Engineer: The target is a type II toxin-antitoxin system PemK/MazF family toxin from Bacilli.

Target sequence: MATKKIGYQELEQGDIIFVSLNPTKGHEQRGHCPCIVLTKKMSYLNYMYGVAPITSKSKRFPLHIPLPEHLTTKGEVLLEHHRMIDLETREFSFVEKAPQELMEECSAKIKLLY

Starting binder: QPVEYEGGMTEDEIVERIFNLLKRNGDRVDIEHPEDFFKEMYGVDDPEVAKRIYRRALEKYEEEKQ

This is the structural model for those sequences.
């Protein structure tokens, strides 16, 4: 039985990944969490992605966006915790693609910070 | 009687959800750390159960592809 490991170059906006957010320089410790890719693919930023973490243990907050019930990933996207990360240097797994409706909501809400 | 996890879900029910995940997203699905994923998402604290859930879902998915 085989799975197909995708490279970071294949990631697109709306992909939900399970990724280590710890800095790669201290590589003896790992903590993986679900994250959603917020940024669109751009050729000169092919290793840098904007992501936001997902948690099932959040308080209600305008920038916490619930995931649709049908997804395997549970919880809310924490848009105020979004960050640009280097996915070439980080261990990650692809989990699932989020629906476009969620991405439209995330985009609209994150603009409130800018 | 079956153990229940977060949301009152049994192992069989979680397996079915992962099978549906695989059908929706295809071979790209690659949960390399099922013990961490299922603990975080479903409260599956036993890493051997988490690994079994993922294995069972993959087996169902591969059988359907045949």
């Amino acid at each position: 039985m085989a799975t197909k490991k995708i490279g970071y170059q294949e990631l697109e906006q709306g992909d939900i990944i399970f990724v280590s957010l710890n800095p790669t320089k201290g590589h003896e410790q790992r903590g993986h969490c679900p994250c959603i890719v917020l940024t669109k693919k751009m050729s000169y930023l092919n290793y840098m992605y904007g992501v936001a973490p997902i948690t099932s243990k959040s308080k209600r907050f305008p920038l916490h966006i619930p995931l649709p019930e049908h997804l395997t990933t549970k919880g809310e996207v924490l848009l105020e915790h979004h960050r640009m990360i280097d996915l070439e240097t980080r261990e990650f797994s692809f989990v699932e693609k989020a629906p476009q409706e969620l991405m439209e909501e995330c985009s609209a809400k994150i603009k409130l910070l800018y | 009687q079956p153990v229940e996890y977060e949301g009152g879900m049994t192992e069989d029910e979680i397996v079915e959800r992962i099978f549906n995940l695989l059908k929706r997203n295809g071979d790209r699905v690659d949960i390399e750390h099922p013990e961490d994923f299922f603990k975080e998402m479903y409260g599956v604290d036993d890493p051997e159960v988490a690994k079994r859930i993922y294995r069972r879902a993959l087996e169902k998915y591969e059988e359907e592809k045949q």

Analyst: All structures and outcomes here are a model's predictions, unverified by measurement.

Engineer: The first step is L21→H. This first-helix leucine rests against the target's T72, V95 and E96. Is binding increased, decreased or unchanged?

Analyst: Decreased, by prediction. The variant has no reliable pose, but histidine's rigid ring may fit this spot poorly.

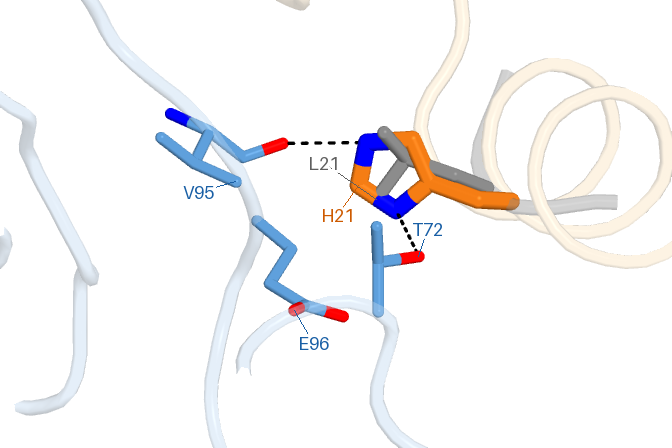
L21→H beside target T72, V95 and E96, with the old side chain gray, the new one orange and target residues blue. The close-ups each come from a single predicted structure, whose polar contacts are dashed; the discussion ignores those that don't recur across predictions.

Engineer: Suppose we introduce R17→Q + F37→L. R17 sits near the target's like-charged K74, and F37, in the second helix, lies against target F18, T72 and V95. What happens?

Analyst: Probably little change in predicted binding, so neither swap is kept. The pose is uncertain, and the two effects could be small or could cancel.

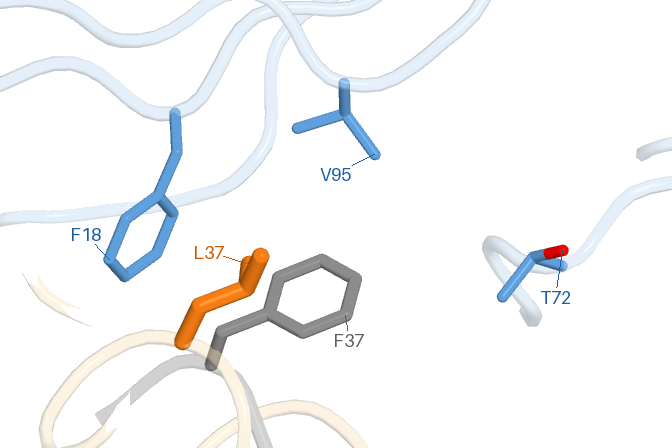
F37→L with target F18, T72 and V95.

Engineer: Is R28→I better or worse than the running best? This loop arginine touches the target's I6 and F94 and forms a salt bridge with its D15.

Analyst: Worse; predicted binding drops. No dependable pose emerges, though losing arginine's reach and charge is a plausible cause.

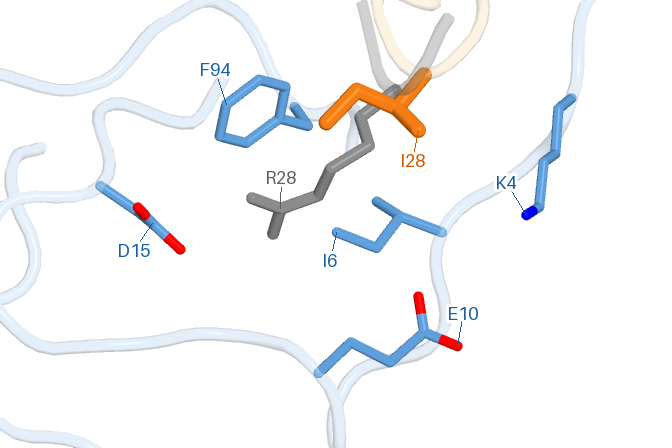
R28→I with target I6, D15 and F94.

Engineer: Does E32→D impair binding? The binder's loop residue E32 pairs with target K5, lies near the like-charged E91 and hydrogen-bonds to S93 through its own backbone.

Analyst: No, predicted binding is left intact, and E32 stays. Aspartate loses the S93 bond but still touches that residue and pairs with K5, so charge may matter more than length.

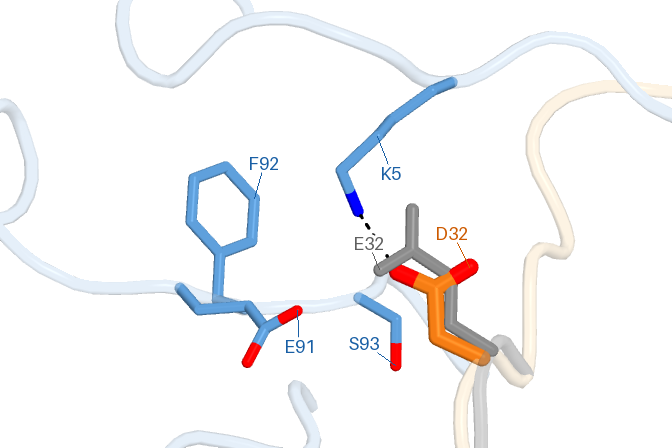
E32→D with target K5, E91 and S93.

Engineer: Is D36→E + M41→Q an upgrade? In the second helix, D36 touches the target's F18, and M41 its P34, T73 and K74.

Analyst: Yes, a predicted upgrade, and both enter the running best. E36 keeps F18 and hydrogen-bonds to the side chain and backbone of target H32. Q41 keeps T73 and bonds to K74's backbone. Extra reach and polarity probably help, though the credit can't be divided.

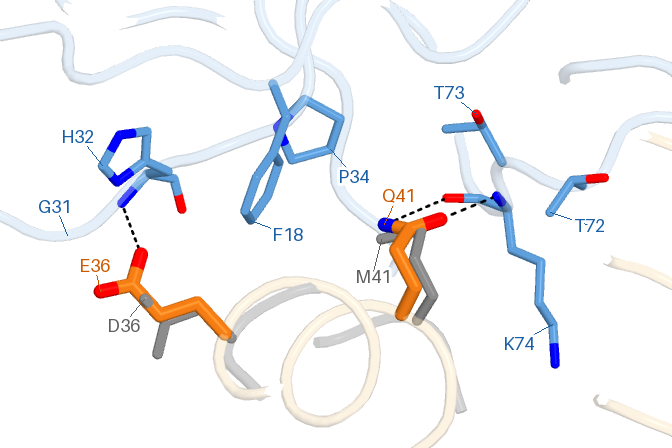
D36→E + M41→Q with target F18, H32, T73 and K74.

Engineer: After R28→W + V29→I, does binding go down? R28 still meets target I6, F94 and D15, with the like-charged K97 nearby. V29 only grazes target T3, F94 and V95.

Analyst: Yes, predicted binding falls sharply, and the pose is unreliable. Tryptophan cannot make the D15 salt bridge, but the second swap may contribute too.

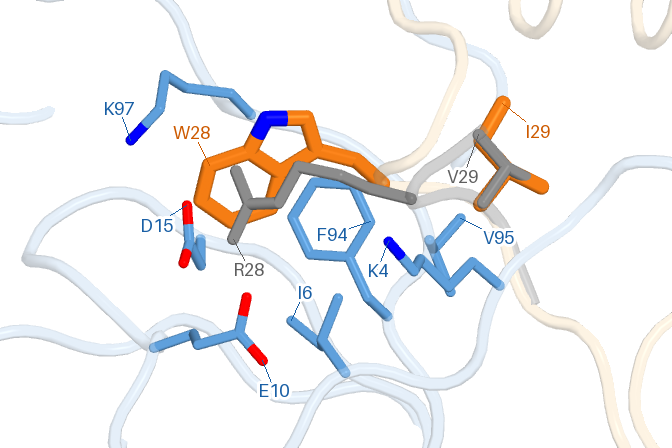
R28→W + V29→I laid onto the earlier design's pose, with target I6, D15, F94 and V95.

Engineer: How would you classify I18→H? This first-helix isoleucine just brushes the target's T72.

Analyst: Predicted binding is increased, so H18 is carried forward. It makes no lasting target contact itself. The binder's R17 gains T72 and V29 settles on target F94, while R17 loses its bond to target E69 and D30 its bonds to K5 and F94. The benefit may be indirect; these exchanges don't clearly explain it.

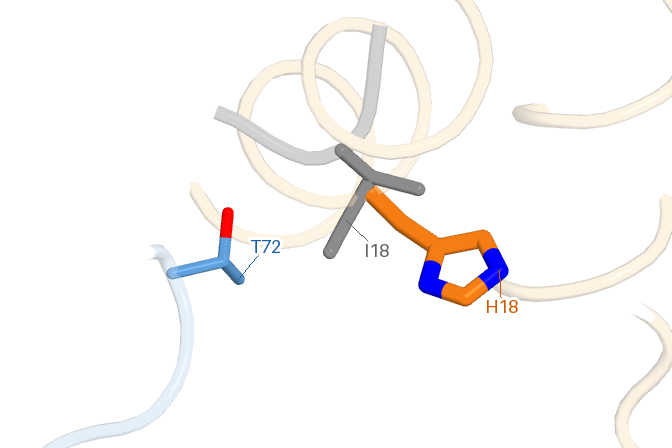
I18→H with target T72.

Engineer: What would V29→I + I31→S do? In the loop, V29 now rests on target F94, and I31 skims S93, F94 and V95.

Analyst: Binding is predicted to weaken greatly, with no trustworthy pose. Serine removes nonpolar bulk and isoleucine may crowd F94, but neither swap is isolated.

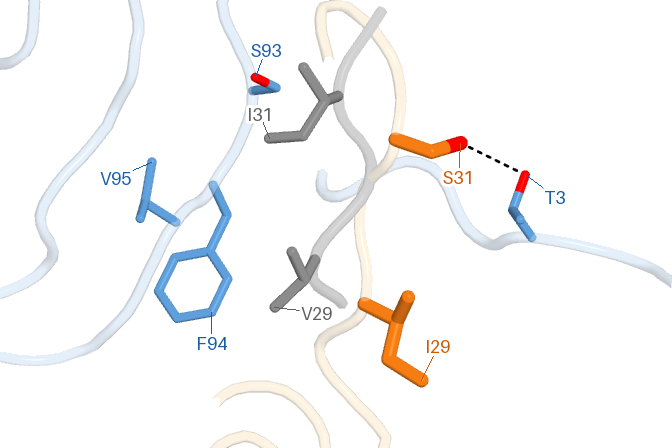
V29→I + I31→S with target S93, F94 and V95.

Engineer: Would you order H33→K over the running best? The binder's loop histidine touches target H32 and hydrogen-bonds to E91.

Analyst: No, it is predicted to bind worse. Lysine keeps H32 and forms a salt bridge with E91, while the binder's E36 loses target R30. An exposed salt bridge may not repay replacing a compact ring with a flexible chain.

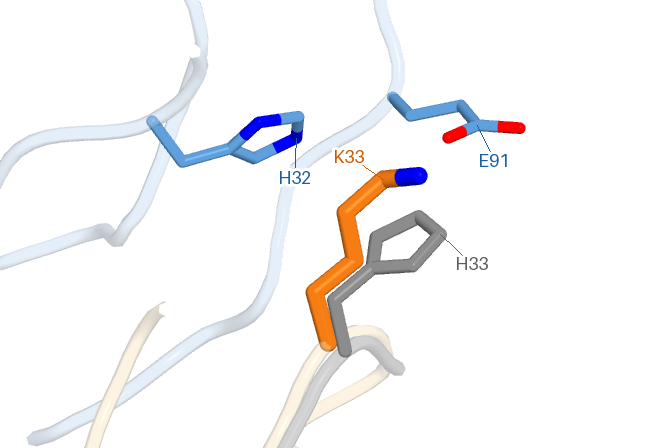
H33→K with target H32 and E91.

Engineer: Does N25→H + E62→G impair binding? N25, in the first helix, touches target E96. E62, in the third, has only glancing contact with target M1 and A2.

Analyst: Yes, severely, in the prediction. H25 touches F94 as well as E96, but G62 has no stable contact, and the binder's D27 and D30 lose contacts with target T3 and K4. The ring might displace the loop, or glycine might loosen the helix.

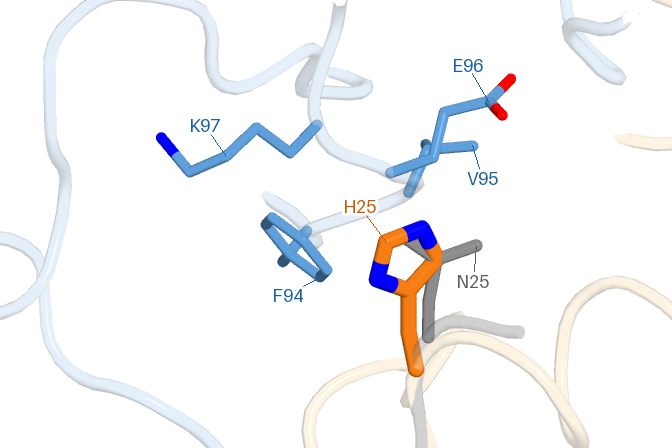
N25→H with target F94 and E96.

Engineer: Is L21→N an upgrade? The leucine still lies against target T72, V95 and E96.

Analyst: Yes, a predicted upgrade, and it joins the running best. Asparagine keeps E96 and hydrogen-bonds to V95's backbone. The binder's R17 rearranges along target E69, L71 and T72, though R24 loses a bond to T72. Since histidine fared worse, a small amide that can reach the backbone seems to matter more than polarity alone.

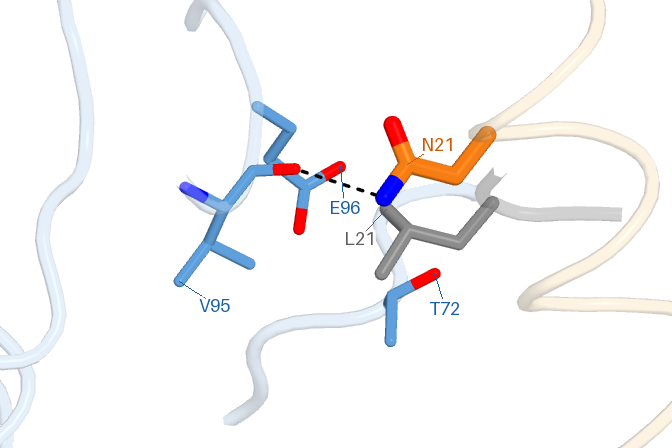
L21→N with target T72, V95 and E96.

Engineer: Does binding go down with F37→K + E62→D? F37 covers target F18, T72 and V95, and E62 grazes A2.

Analyst: Yes, predicted binding drops steeply. K37 retains only F18, and the binder's R17 and N21 lose contacts, although D62 bonds to target M1's backbone. Charge on this largely nonpolar patch is the likelier culprit, since the variant with leucine there held level, but both were double swaps.

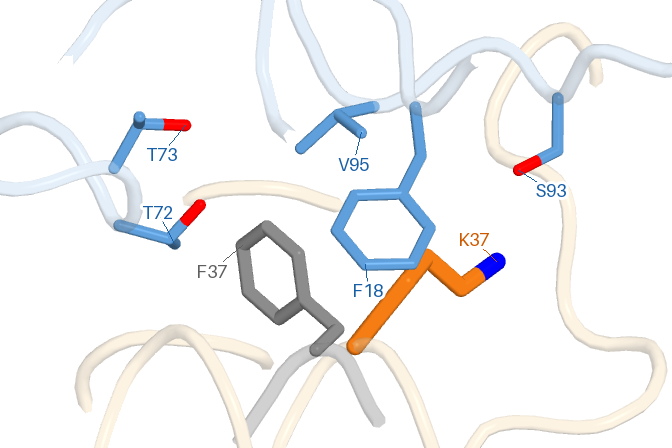
F37→K with target F18, T72 and V95.

Engineer: Classify R28→S + I31→R. R28 holds target I6, F94 and D15, and I31 now leans on V95.

Analyst: Predicted binding is greatly decreased. S28 keeps only F94, and R31 leaves V95 and scarcely reaches target T3. The binder's R17 also loses target L71 and T72. Losing both the salt bridge and nonpolar contact probably hurts.

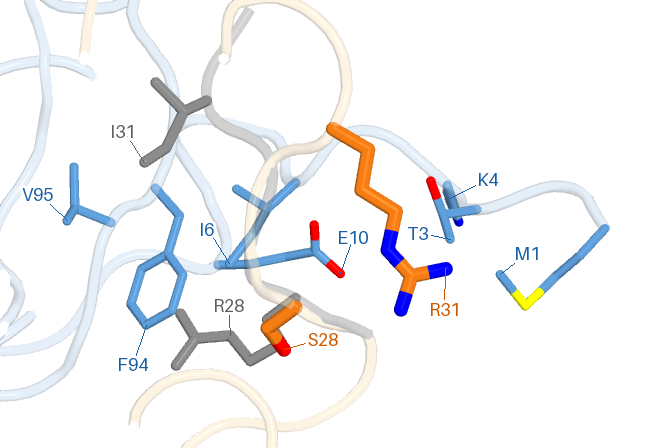
R28→S + I31→R with target T3, I6, F94 and V95.

Engineer: Suppose we make Y42→N + E62→L. The second-helix tyrosine lies against target T72 and K74 and bonds to T72's backbone; E62 brushes A2.

Analyst: Binding is expected to weaken a great deal. L62 rests on A2, but N42 hardly reaches K74, and the binder's R17 again loses L71 and T72. Asparagine is probably too short to replace tyrosine, though the other swap could share the blame.

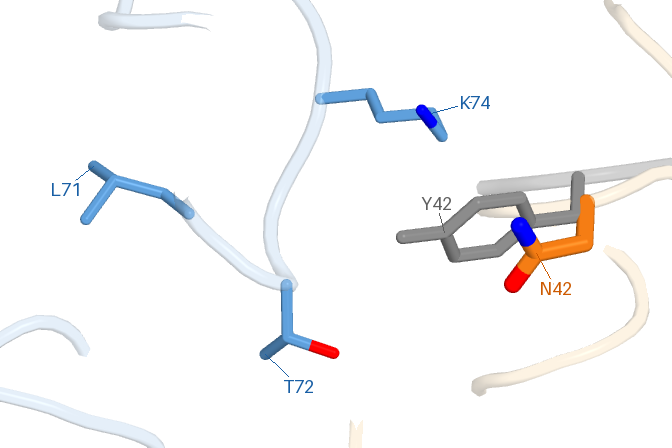
Y42→N with target L71, T72 and K74.

Engineer: Is D27→E + E40→Q better or worse? In the loop, D27 bonds backbone to backbone with target K4. E40, in the second helix, skims target P34 and S56.

Analyst: Better; predicted binding improves, and both are kept. E27 preserves the K4 bond and adds target A2, Q40 bonds to the backbone of target H32, and the binder's E62 bonds to A2's backbone. Longer reach, the amide's ability to donate a hydrogen bond, or both may be responsible.

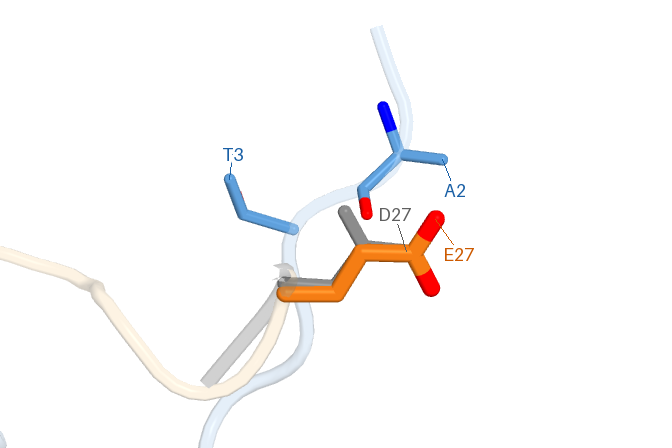
D27→E with target A2 and T3.

Engineer: Does M9→L + K23→R impair binding? The loop residue M9 only grazes target K74, and K23, in the first helix, has no lasting target contact.

Analyst: No, predicted binding stays about level, and neither is adopted. Neither new residue holds on to the target, which may explain it, although the binder's R17 loses some contact with target L71 and T72.

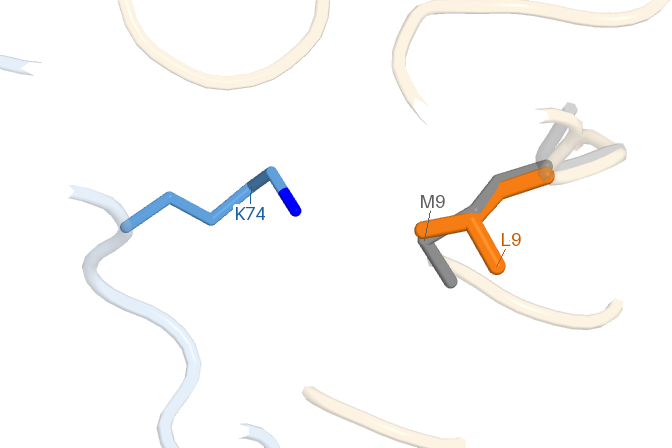
M9→L with target K74.

Engineer: Which design comes out best overall?

Analyst: The one carrying I18→H + L21→N + D27→E + D36→E + E40→Q + M41→Q. It is predicted to bind far better than the start, with a confidently modelled interface.

Final binder: QPVEYEGGMTEDEIVERHFNNLKRNGERVDIEHPEEFFKQQYGVDDPEVAKRIYRRALEKYEEEKQ

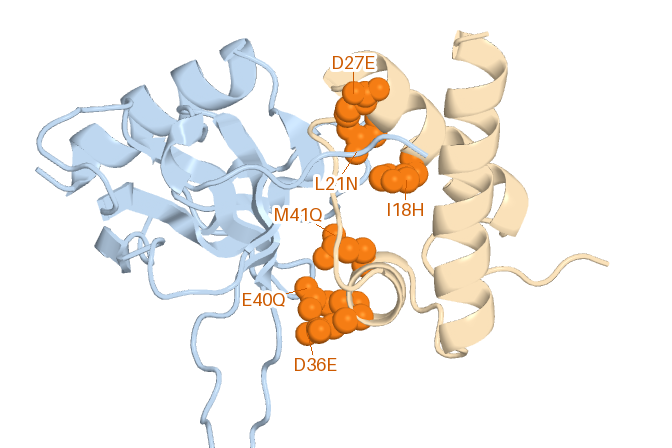
The whole final complex, with the target pale blue, the binder pale orange and the side chains that differ from the start as orange spheres.

Engineer: So what does this target want from a binder?

Analyst: The predictions favor nonpolar contacts surrounded by well-placed polar groups. The binder's F37 covers target F18, T72 and V95, while V29 and I31 rest on F94 and V95. Y42 and R17 hold the stretch around target T72. Position 28 favors arginine, which reaches target D15 while lying against I6 and F94. The binder's R24 pairs with target E96, and either acid at 32 pairs with K5.

Side chains that bond to the target's backbone recur in the gains: N21 to V95, E36 and Q40 to H32, and Q41 to K74, though only N21 is tested alone. Histidine is favored at 18 and 33, and the improved design has glutamate at 27.

The predictions argue against histidine at 21, lysine at 33 and replacing R28. With less certainty, because the swaps come in pairs, they also disfavor charge at 37, serine or arginine at 31, isoleucine at 29, histidine at 25 and a short side chain at 42.